# Reading the interface of a LolB minibinder, swap by swap

The target is the outer-membrane lipoprotein LolB from Pseudomonadota: MRLRFSLLLTVSLLAGCASAPPATLQHRDNIRDFSLEGRFALRVAMPDQAPQSSGGRLSWTHRNRSDRVLLSSPLGYGLAEIETTPELSRLRTAEGKQSESTDPDTLIEEVTGQRLPVTRMPAWLLGRSGGKAQIFNDPIGRPGKLLEDGWQVDYTYDDEAPAALPSRLNISRDGEIELKLRIEEWKETP

The starting binder is a 66-residue miniprotein: SGEYRRYLHENYGVDPAVFDRPGDPDDEPFRQAAIQGLRELLAEATDPEDIRYLREAIEYLEAASQ

Modelled complex:
Amino acid sequence: MRLRFSLLLTVSLLAGCASAPPATLQHRDNIRDFSLEGRFALRVAMPDQAPQSSGGRLSWTHRNRSDRVLLSSPLGYGLAEIETTPELSRLRTAEGKQSESTDPDTLIEEVTGQRLPVTRMPAWLLGRSGGKAQIFNDPIGRPGKLLEDGWQVDYTYDDEAPAALPSRLNISRDGEIELKLRIEEWKETP
Amino acid sequence: SGEYRRYLHENYGVDPAVFDRPGDPDDEPFRQAAIQGLRELLAEATDPEDIRYLREAIEYLEAASQ
């Protein structure tokens, strides 16, 4: 399957010196909506089975309490799209399969083979919690590690700024599931 | 050099950006996922030219894993 979006890099020319800064300049705590592009690698090491690895590319848009997640193969062709709202989630695959669920974690399981905590990930991507997390900061006050619901998230930053967004997340559970994200681009959506 | 990027894009839809960051140790898991994807294509390939370019691409990424 070829997904052809014209690269809509309309260069927002920097004609307006007094304009509000783009999303990459806002403090992480003020971001409400975002998009990102990156890669993922999933490793599953269950005791009774040979270790399994898979990976690919990831496009994530979080807007108005809704999410659109596009998963692509490691070679770049599209595999699946998951769209969520607070009420309903939908999966579409490259083969034409469609599924619905009120629990998006079951849809990600259909694609990845693992029940991953998709509903928590918009908050975790921004270094935030839904309320019960333990968050341990790095030396300059940014989230470095988050523990929530049996999951551990380890953060890495390419930028030294206190407001920087993470460039890598390592999301793991029980030494059995490890999901590594490399975020290559962050965008704030209006 | 690099002909496999265009060839695999045109014949398999492989995104050439897969090959862009060789040698970064932090990219190793993602590089291994790409190698596995190429090996799966190689396992099904029968055209000698496909096989040659798939092997070249794999060799390139494997060299970057050092």
């Amino acid at each position: 399957m070829r997904l052809r979006f014209s690269l809509l890099l309309t260069v927002s020319l920097l004609a307006g010196c007094a304009s509000a800064p783009p999303a990459t300049l806002q403090h992480r705590d003020n971001i409400r909506d975002f998009s990102l592009e990156g890669r993922f690698a999933l490793r599953v090491a269950m005791p009774d089975q040979a270790p399994q690895s898979s990976g690919g590319r990831l496009s994530w848009t979080h807007r108005n309490r809704s999410d659109r997640v596009l998963l692509s193969s490691p070679l770049g062709y599209g595999l699946a799209e998951i769209e969520t709202t607070p009420e309903l989630s939908r999966l579409r695959t490259a083969e034409g399969k469609q599924s619905e669920s009120t629990d998006p974690d079951t849809l990600i399981e259909e694609v990845t083979g693992q029940r991953l905590p998709v509903t928590r990930m918009p908050a975790w991507l921004l270094g935030r919690s839904g309320g019960k997390a333990q968050i341990f900061n790095d030396p300059i006050g940014r989230p470095g590690k988050l523990l929530e619901d049996g999951w551990q998230v380890d953060y890495t930053y390419d930028d030294e700024a206190p407001a920087a967004l993470p460039s890598r997340l390592n999301i793991s559970r029980d030494g059995e599931i490890e999901l590594k994200l490399r975020i290559e681009e962050w965008k704030e959506t209006p | 050099s690099g002909e496999y990027r265009r060839y695999l894009h045109e014949n398999y839809g492989v995104d050439p950006a897969v090959f862009d960051r060789p040698g970064d140790p932090d990219d190793e898991p993602f590089r291994q996922a790409a190698i596995q994807g190429l090996r799966e294509l190689l396992a099904e390939a029968t055209d000698p030219e496909d096989i040659r370019y798939l092997r070249e691409a794999i060799e390139y990424l494997e060299a970057a894993s050092q």

The site on LolB has two parts. Its strands present the basic Arg39, Arg57, Arg168, Lys180 and Arg182 alongside Phe40, Ala41, Gly55 and Leu181, while a loop supplies Pro74, Leu75, Gly76 and Tyr77. The binder meets them mainly with its second helix and the loop before it.

All structures and binding changes described here come from a computational model, not from experiment. Each step modifies the parent sequence, meaning the best design so far.

## Step 1: F30I/A34Y

What happens when the binder's second helix gives up a ring at position 30 and gains one at 34?

Prediction: The pair ranks lower. In the parent sequence, Phe30 lies against target Arg39, Phe40, Ala41, Lys180 and Arg182, while Ala34 grazes target Pro74 and Leu75. The variant cannot be placed reliably, and neither swap can be blamed alone.

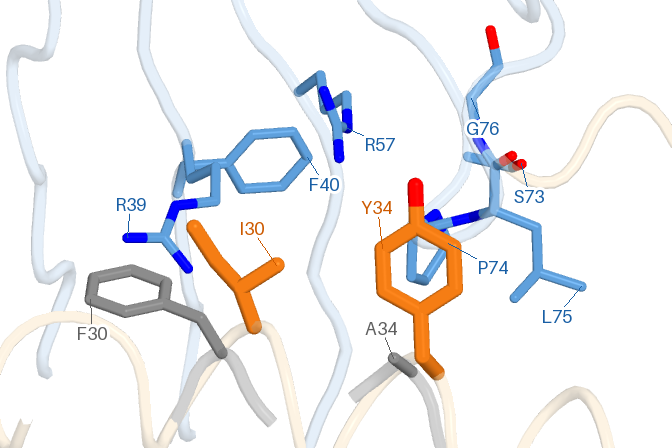
F30I/A34Y overlaid on the parent pose, with old side chains gray, new ones orange and target residues, including Arg39, Phe40 and Pro74, blue. Here and below, any dashes link polar atoms that lie close in one sampled model; only those that persist from model to model count as bonds in the text.

## Step 2: D24L/L38V

How does the binder fare with leucine at loop position 24 and a shorter side chain at helix position 38?

Prediction: Predicted affinity decreases. Binder Asp24 only brushes target Arg168, whereas Leu38 rests on target Leu75. Valine may fall short of that hydrophobic partner, though the new arrangement is too uncertain to tell.

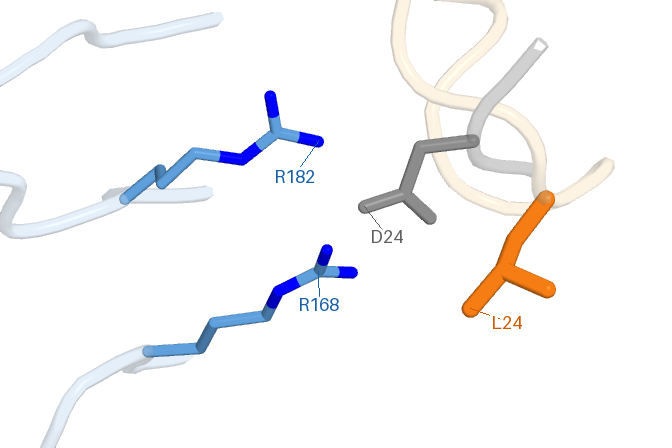
D24L near target Arg168 and Arg182.

## Step 3: R21E/D27R

What if the charges at binder loop position 21 and helix position 27 are both reversed?

Prediction: The calculation disfavors this. Binder Arg21 pairs with target Glu184 but sits near the like-charged Arg39, and binder Asp27 forms salt bridges with target Arg39 and Arg182. No dependable pose emerges, but arginine at 27 would plausibly repel those former partners.

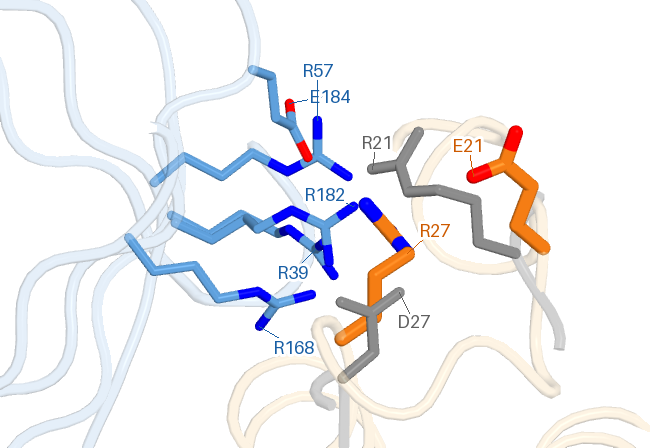
R21E/D27R overlaid on the parent pose, with target Arg39, Arg182 and Glu184.

## Step 4: R21W

What does an uncharged aromatic side chain do in place of the binder's Arg21?

Prediction: Predicted affinity increases, and R21W is carried forward. Trp21 gives up the salt bridge to target Glu184 and lies against target Arg39, so a likely repulsion becomes a packing contact.

Elsewhere, binder Tyr12 gains a backbone hydrogen bond to target Tyr77. Binder Asp26 loses its bridge to target Arg168, and Asp27 now pairs with target Arg168 and Arg182, leaving Arg39.

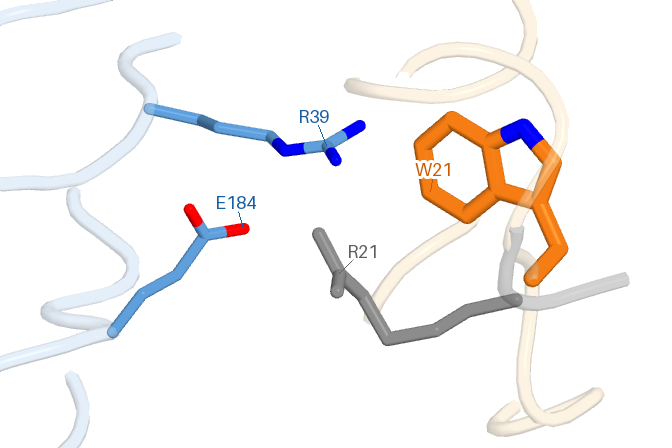
R21W beside target Arg39 and Glu184.

## Step 5: A34Y/L38Y

How do two tyrosines fare on the helix face that meets the target's loop?

Prediction: They are predicted to be strongly deleterious. Binder Ala34 sits lightly against target Pro74 and Leu75, and Leu38 packs against that same leucine. Two rings may crowd this spot, although the model offers no trustworthy complex to inspect.

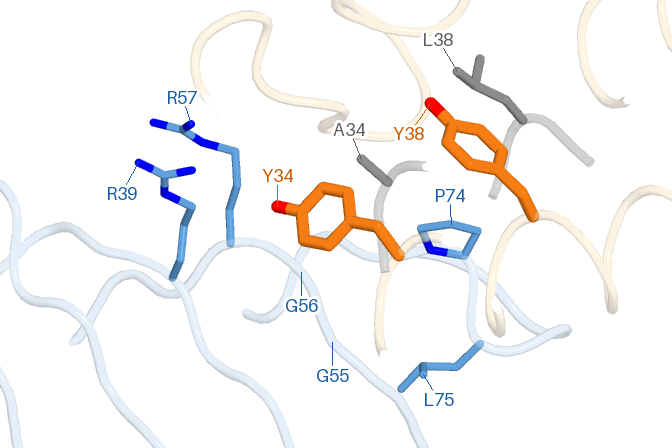
A34Y/L38Y near target Arg57, Pro74 and Leu75.

## Step 6: V14Y/A33M

What follows from enlarging Val14 in the binder's loop and Ala33 in its second helix?

Prediction: The variant ranks far lower. Val14 normally contacts target Leu75, and Ala33 fits against target Gly55 and Pro74. The new contacts are unresolved, but an alanine facing a glycine suggests a close approach with little room for methionine.

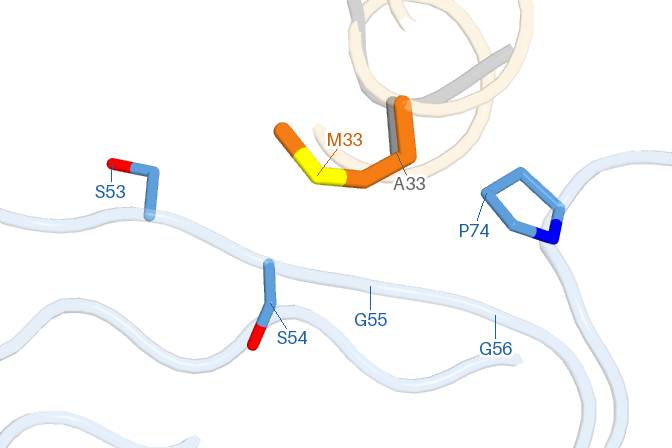
A33M overlaid on the parent pose, near target Gly55 and Pro74.

## Step 7: D15M/A17Y

What if the binder's loop exchanges an acid for methionine and an alanine for tyrosine?

Prediction: The pair underperforms in silico. Met15 keeps the backbone hydrogen bond to target Leu75 but loses Asp15's salt bridge to target Arg57. Where Ala17 scarcely reaches the target, Tyr17 makes a backbone hydrogen bond to Arg39 and both packs against and hydrogen-bonds to Arg57. The added contacts may not repay the lost charge.

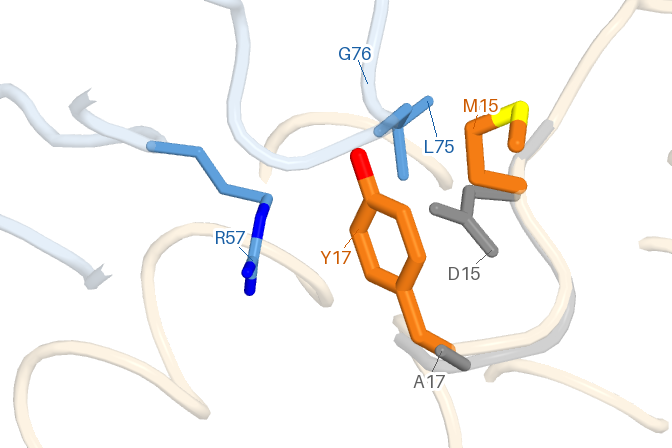
D15M/A17Y with target Arg57, Leu75 and Gly76.

## Step 8: V18A/D27S

How does the binder respond to trimming loop residue Val18 and helix residue Asp27?

Prediction: Predicted affinity decreases sharply. Val18 leans on target Leu75, while Asp27 bridges target Arg168 and Arg182. The variant's placement is uncertain, but alanine offers less hydrophobic surface and serine has no charge, so both parts of the interface could suffer.

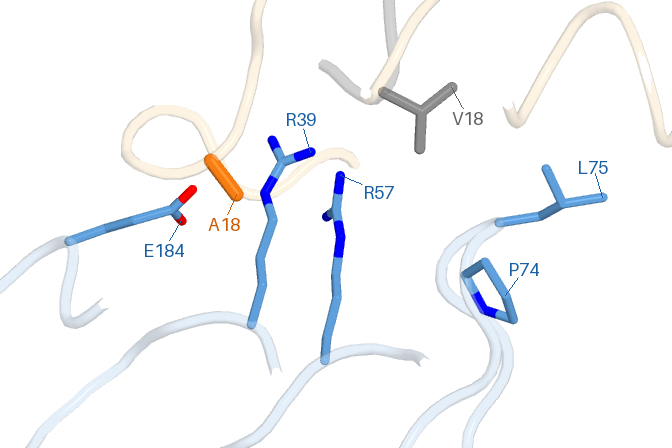
V18A overlaid on the parent pose, near target Arg39, Pro74 and Leu75.

## Step 9: L38Y

What does tyrosine at binder position 38 do on its own?

Prediction: It is strongly disfavored by the calculation. Leu38 packs against target Leu75, whereas the tyrosine variant finds no convincing binding mode. A larger, more polar ring probably fits poorly here, and this swap could by itself account for step 5.

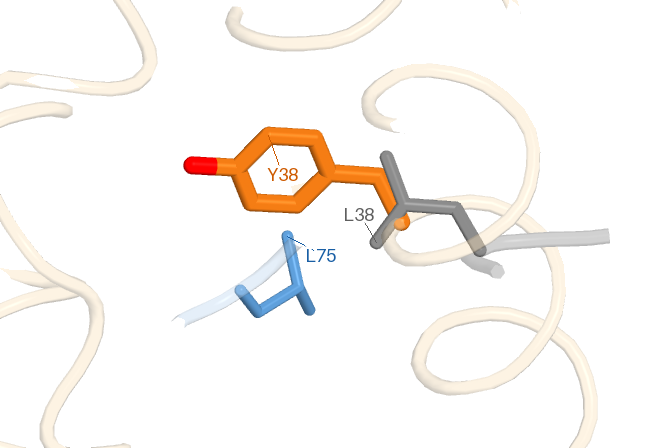
L38Y beside target Leu75.

## Step 10: V14W/A33M

What if methionine at binder position 33 is paired with tryptophan at 14?

Prediction: This combination ranks far lower. The parent's contacts, Val14 with target Leu75 and Ala33 with target Gly55 and Pro74, give way to an ill-defined complex. Excess bulk is a reasonable guess, but since step 6 also contains A33M, the effect of a ring at 14 remains unknown.

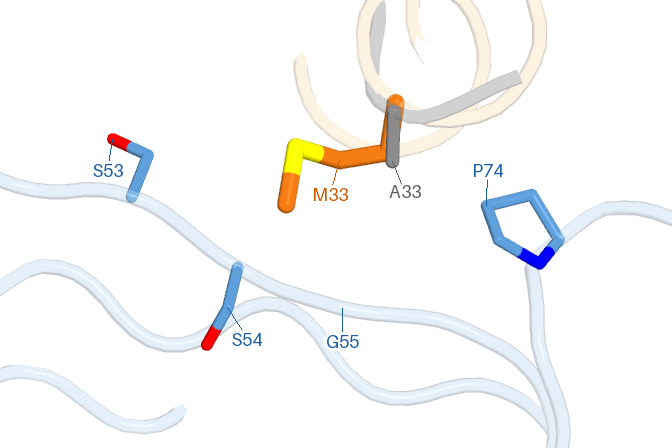
A33M near target Ser53, Ser54, Gly55 and Pro74.

## Step 11: A34E/A64L

How does the binder fare with glutamate in its second helix and leucine in its third?

Prediction: The pair is predicted to be beneficial, and both swaps join the parent sequence. Ala34 only skims the target's loop, but Glu34 packs against target Pro74 and forms a salt bridge with target Arg39. Position 64 has no persistent target contact before or after. Glu34 offers the more visible explanation, though neither swap is tested alone.

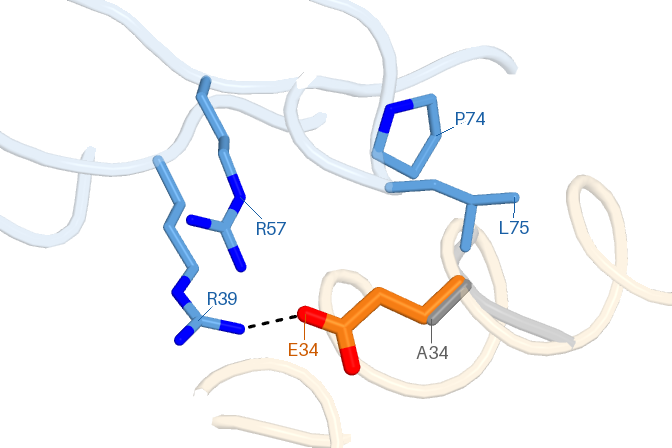
A34E with target Arg39, Pro74 and Leu75.

## Step 12: D27L

What happens when the binder's Asp27 becomes a hydrophobic residue of similar shape?

Prediction: The variant underperforms by a wide margin in silico. Asp27 pairs with target Arg168 and Arg182 and also packs against the latter. Leucine cannot form salt bridges, which may be why the model no longer settles on a pose.

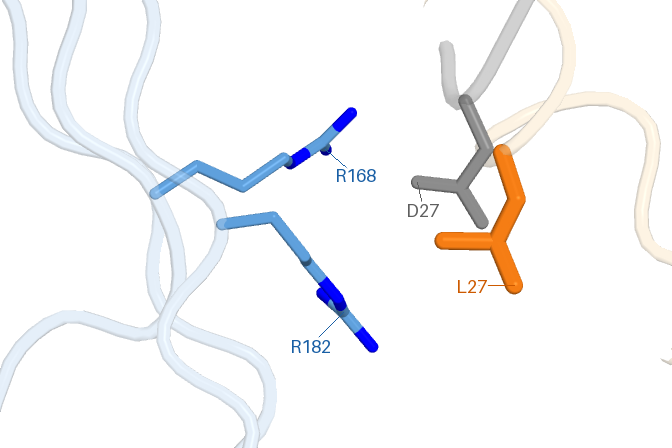
D27L beside target Arg168 and Arg182.

## Step 13: D26L/F30I

What do aliphatic side chains do at binder helix positions 26 and 30?

Prediction: Predicted affinity decreases greatly. Leu26 packs against target Arg168, which Asp26 hardly reaches, and binder Pro29 gains contact with target Lys180. However, Ile30 retains only target Arg39, Phe40 and Ala41, losing Lys180, Leu181 and Arg182. Together with step 1, this suggests that the ring's reach matters, although F30I is not isolated.

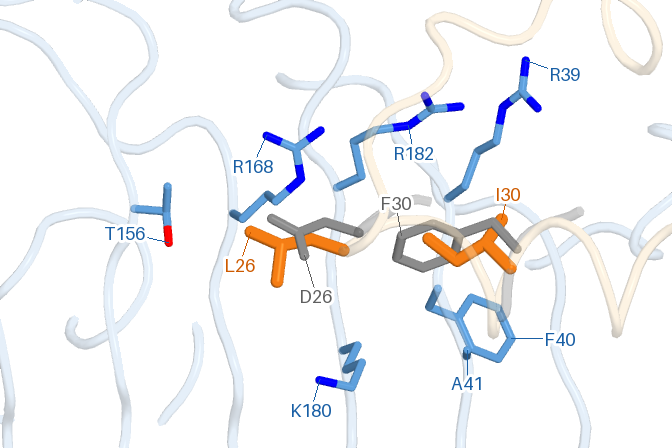
D26L/F30I with target Arg39, Ala41, Arg168, Lys180 and Arg182.

## Step 14: D27N

How does asparagine, aspartate's neutral counterpart, behave at binder position 27?

Prediction: It is predicted to be highly deleterious. Asparagine keeps the size of Asp27 but lacks the charge that pairs with target Arg168 and Arg182, and the complex becomes uncertain. So conservative a swap points to charge as the key property here.

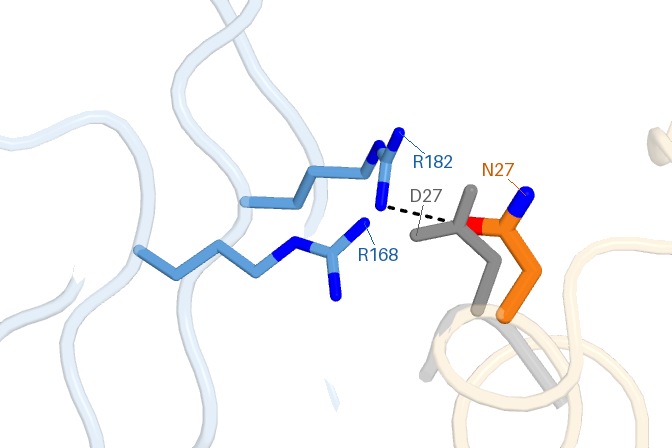
D27N beside target Arg168 and Arg182.

## Step 15: P29E

What if an acid replaces Pro29 in the binder's second helix?

Prediction: The variant ranks much lower. Pro29 makes only glancing contact with target Ala41 and Lys180, and the glutamate variant has no reliable placement. The contacts do not explain the drop; proline may help shape this part of the helix.

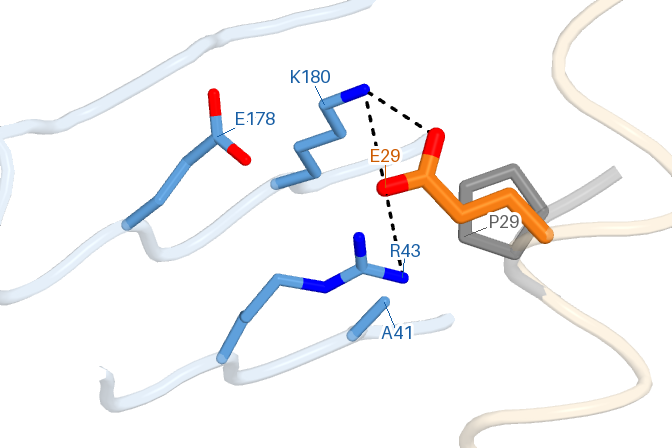
P29E near target Ala41, Arg43, Glu178 and Lys180.

## Step 16: P29W/L41K

How does the same helix respond to tryptophan at 29 and lysine at 41?

Prediction: The calculation strongly disfavors the pair. Besides removing the lightly engaged Pro29, it puts a charge where binder Leu41 meets the hydrophobic target Leu75. Either change could be responsible, and the modelled complex is too doubtful to separate them.

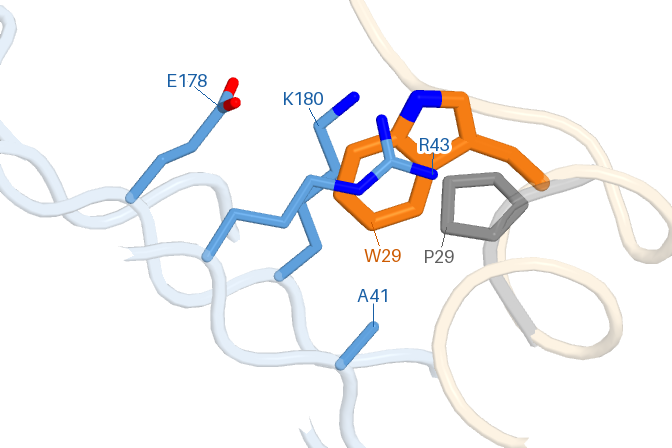
P29W near target Ala41, Arg43, Glu178 and Lys180.

## Step 17: W21Q/E34G

What happens with glutamine at binder loop position 21 and glycine at helix position 34?

Prediction: The variant outperforms the parent sequence in silico and replaces it. Gln21 packs against target Arg39, as tryptophan does. Gly34 loses the salt bridge to that arginine and only grazes target Pro74 and Leu75. Binder Asp15 and Val18 also lose their packing against target Arg57 and Leu75, respectively.

These contacts do not explain the gain, but the result suggests that neither a ring at 21 nor an acid at 34 is required.

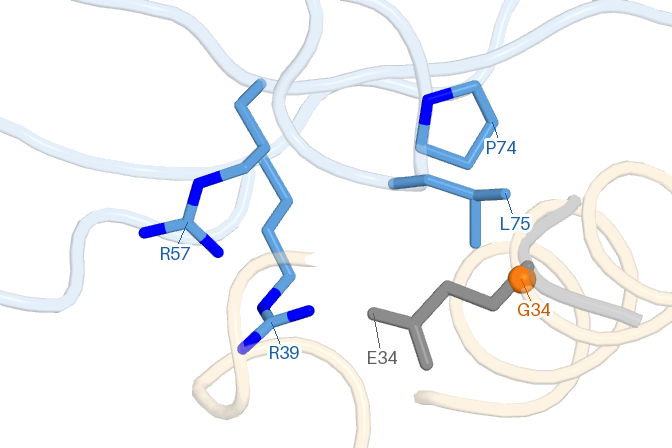
E34G with target Arg39, Pro74 and Leu75.

## Step 18: Q21D/D27S

What if the binder gains an aspartate at 21 while its aspartate at 27 becomes serine?

Prediction: Predicted affinity decreases steeply. Asp21 loses glutamine's contact with target Arg39 and finds no lasting partner. Ser27 merely brushes target Arg182, with the salt bridges gone, and binder Phe30 loses contact with target Leu181. The location of a negative charge appears to matter even when net charge is unchanged.

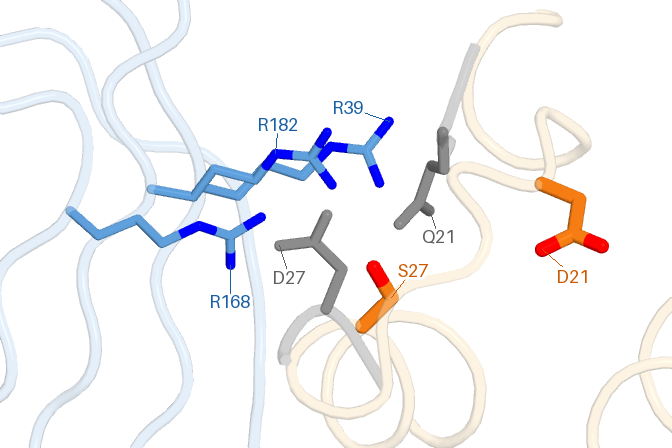
Q21D/D27S with target Arg39, Arg168 and Arg182.

## The resulting design: R21Q/A34G/A64L

The best design is the one from step 17: SGEYRRYLHENYGVDPAVFDQPGDPDDEPFRQAGIQGLRELLAEATDPEDIRYLREAIEYLEALSQ

It ranks far higher than the starting binder, and its interface is predicted with confidence.

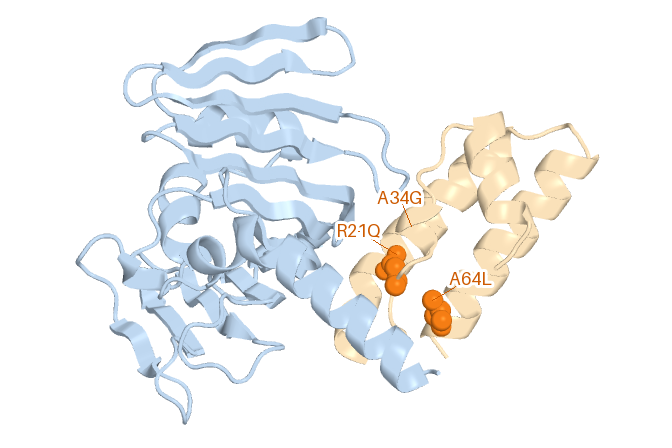
The final complex, with the target pale blue, the binder pale orange and the changes R21Q/A34G/A64L as orange spheres.

## What LolB wants from a binder

On the target's strands, the predictions favor an acid at binder position 27, paired with target Arg168 and Arg182. Every variant lacking Asp27 ranks lower, even the one with asparagine. They also favor keeping Phe30, whose ring spans target residues 39 to 41 and 180 to 182, though that evidence comes from paired swaps. At binder position 21, the preference is for an uncharged side chain, glutamine or tryptophan, that can lie against target Arg39.

Around the target's loop, the favored designs surround Leu75 with the binder's aliphatic Val14, Leu38 and Leu41, and keep the small Ala33 against target Gly55 and Pro74. Hydrogen bonds involving the backbone link binder Tyr12, Asp15 and Ala17 to target Tyr77, Leu75 and Arg39, respectively. Binder position 34 accommodates alanine, glutamate or glycine.

The predictions argue against neutralizing Asp27, replacing Pro29 or putting tyrosine at 38. Less directly, they discourage added bulk at 14 and 33, tyrosine at 34 and a charge at 41. Extra contacts are not in themselves a sign of higher predicted affinity, especially when they come at the cost of an existing salt bridge or the reach of Phe30.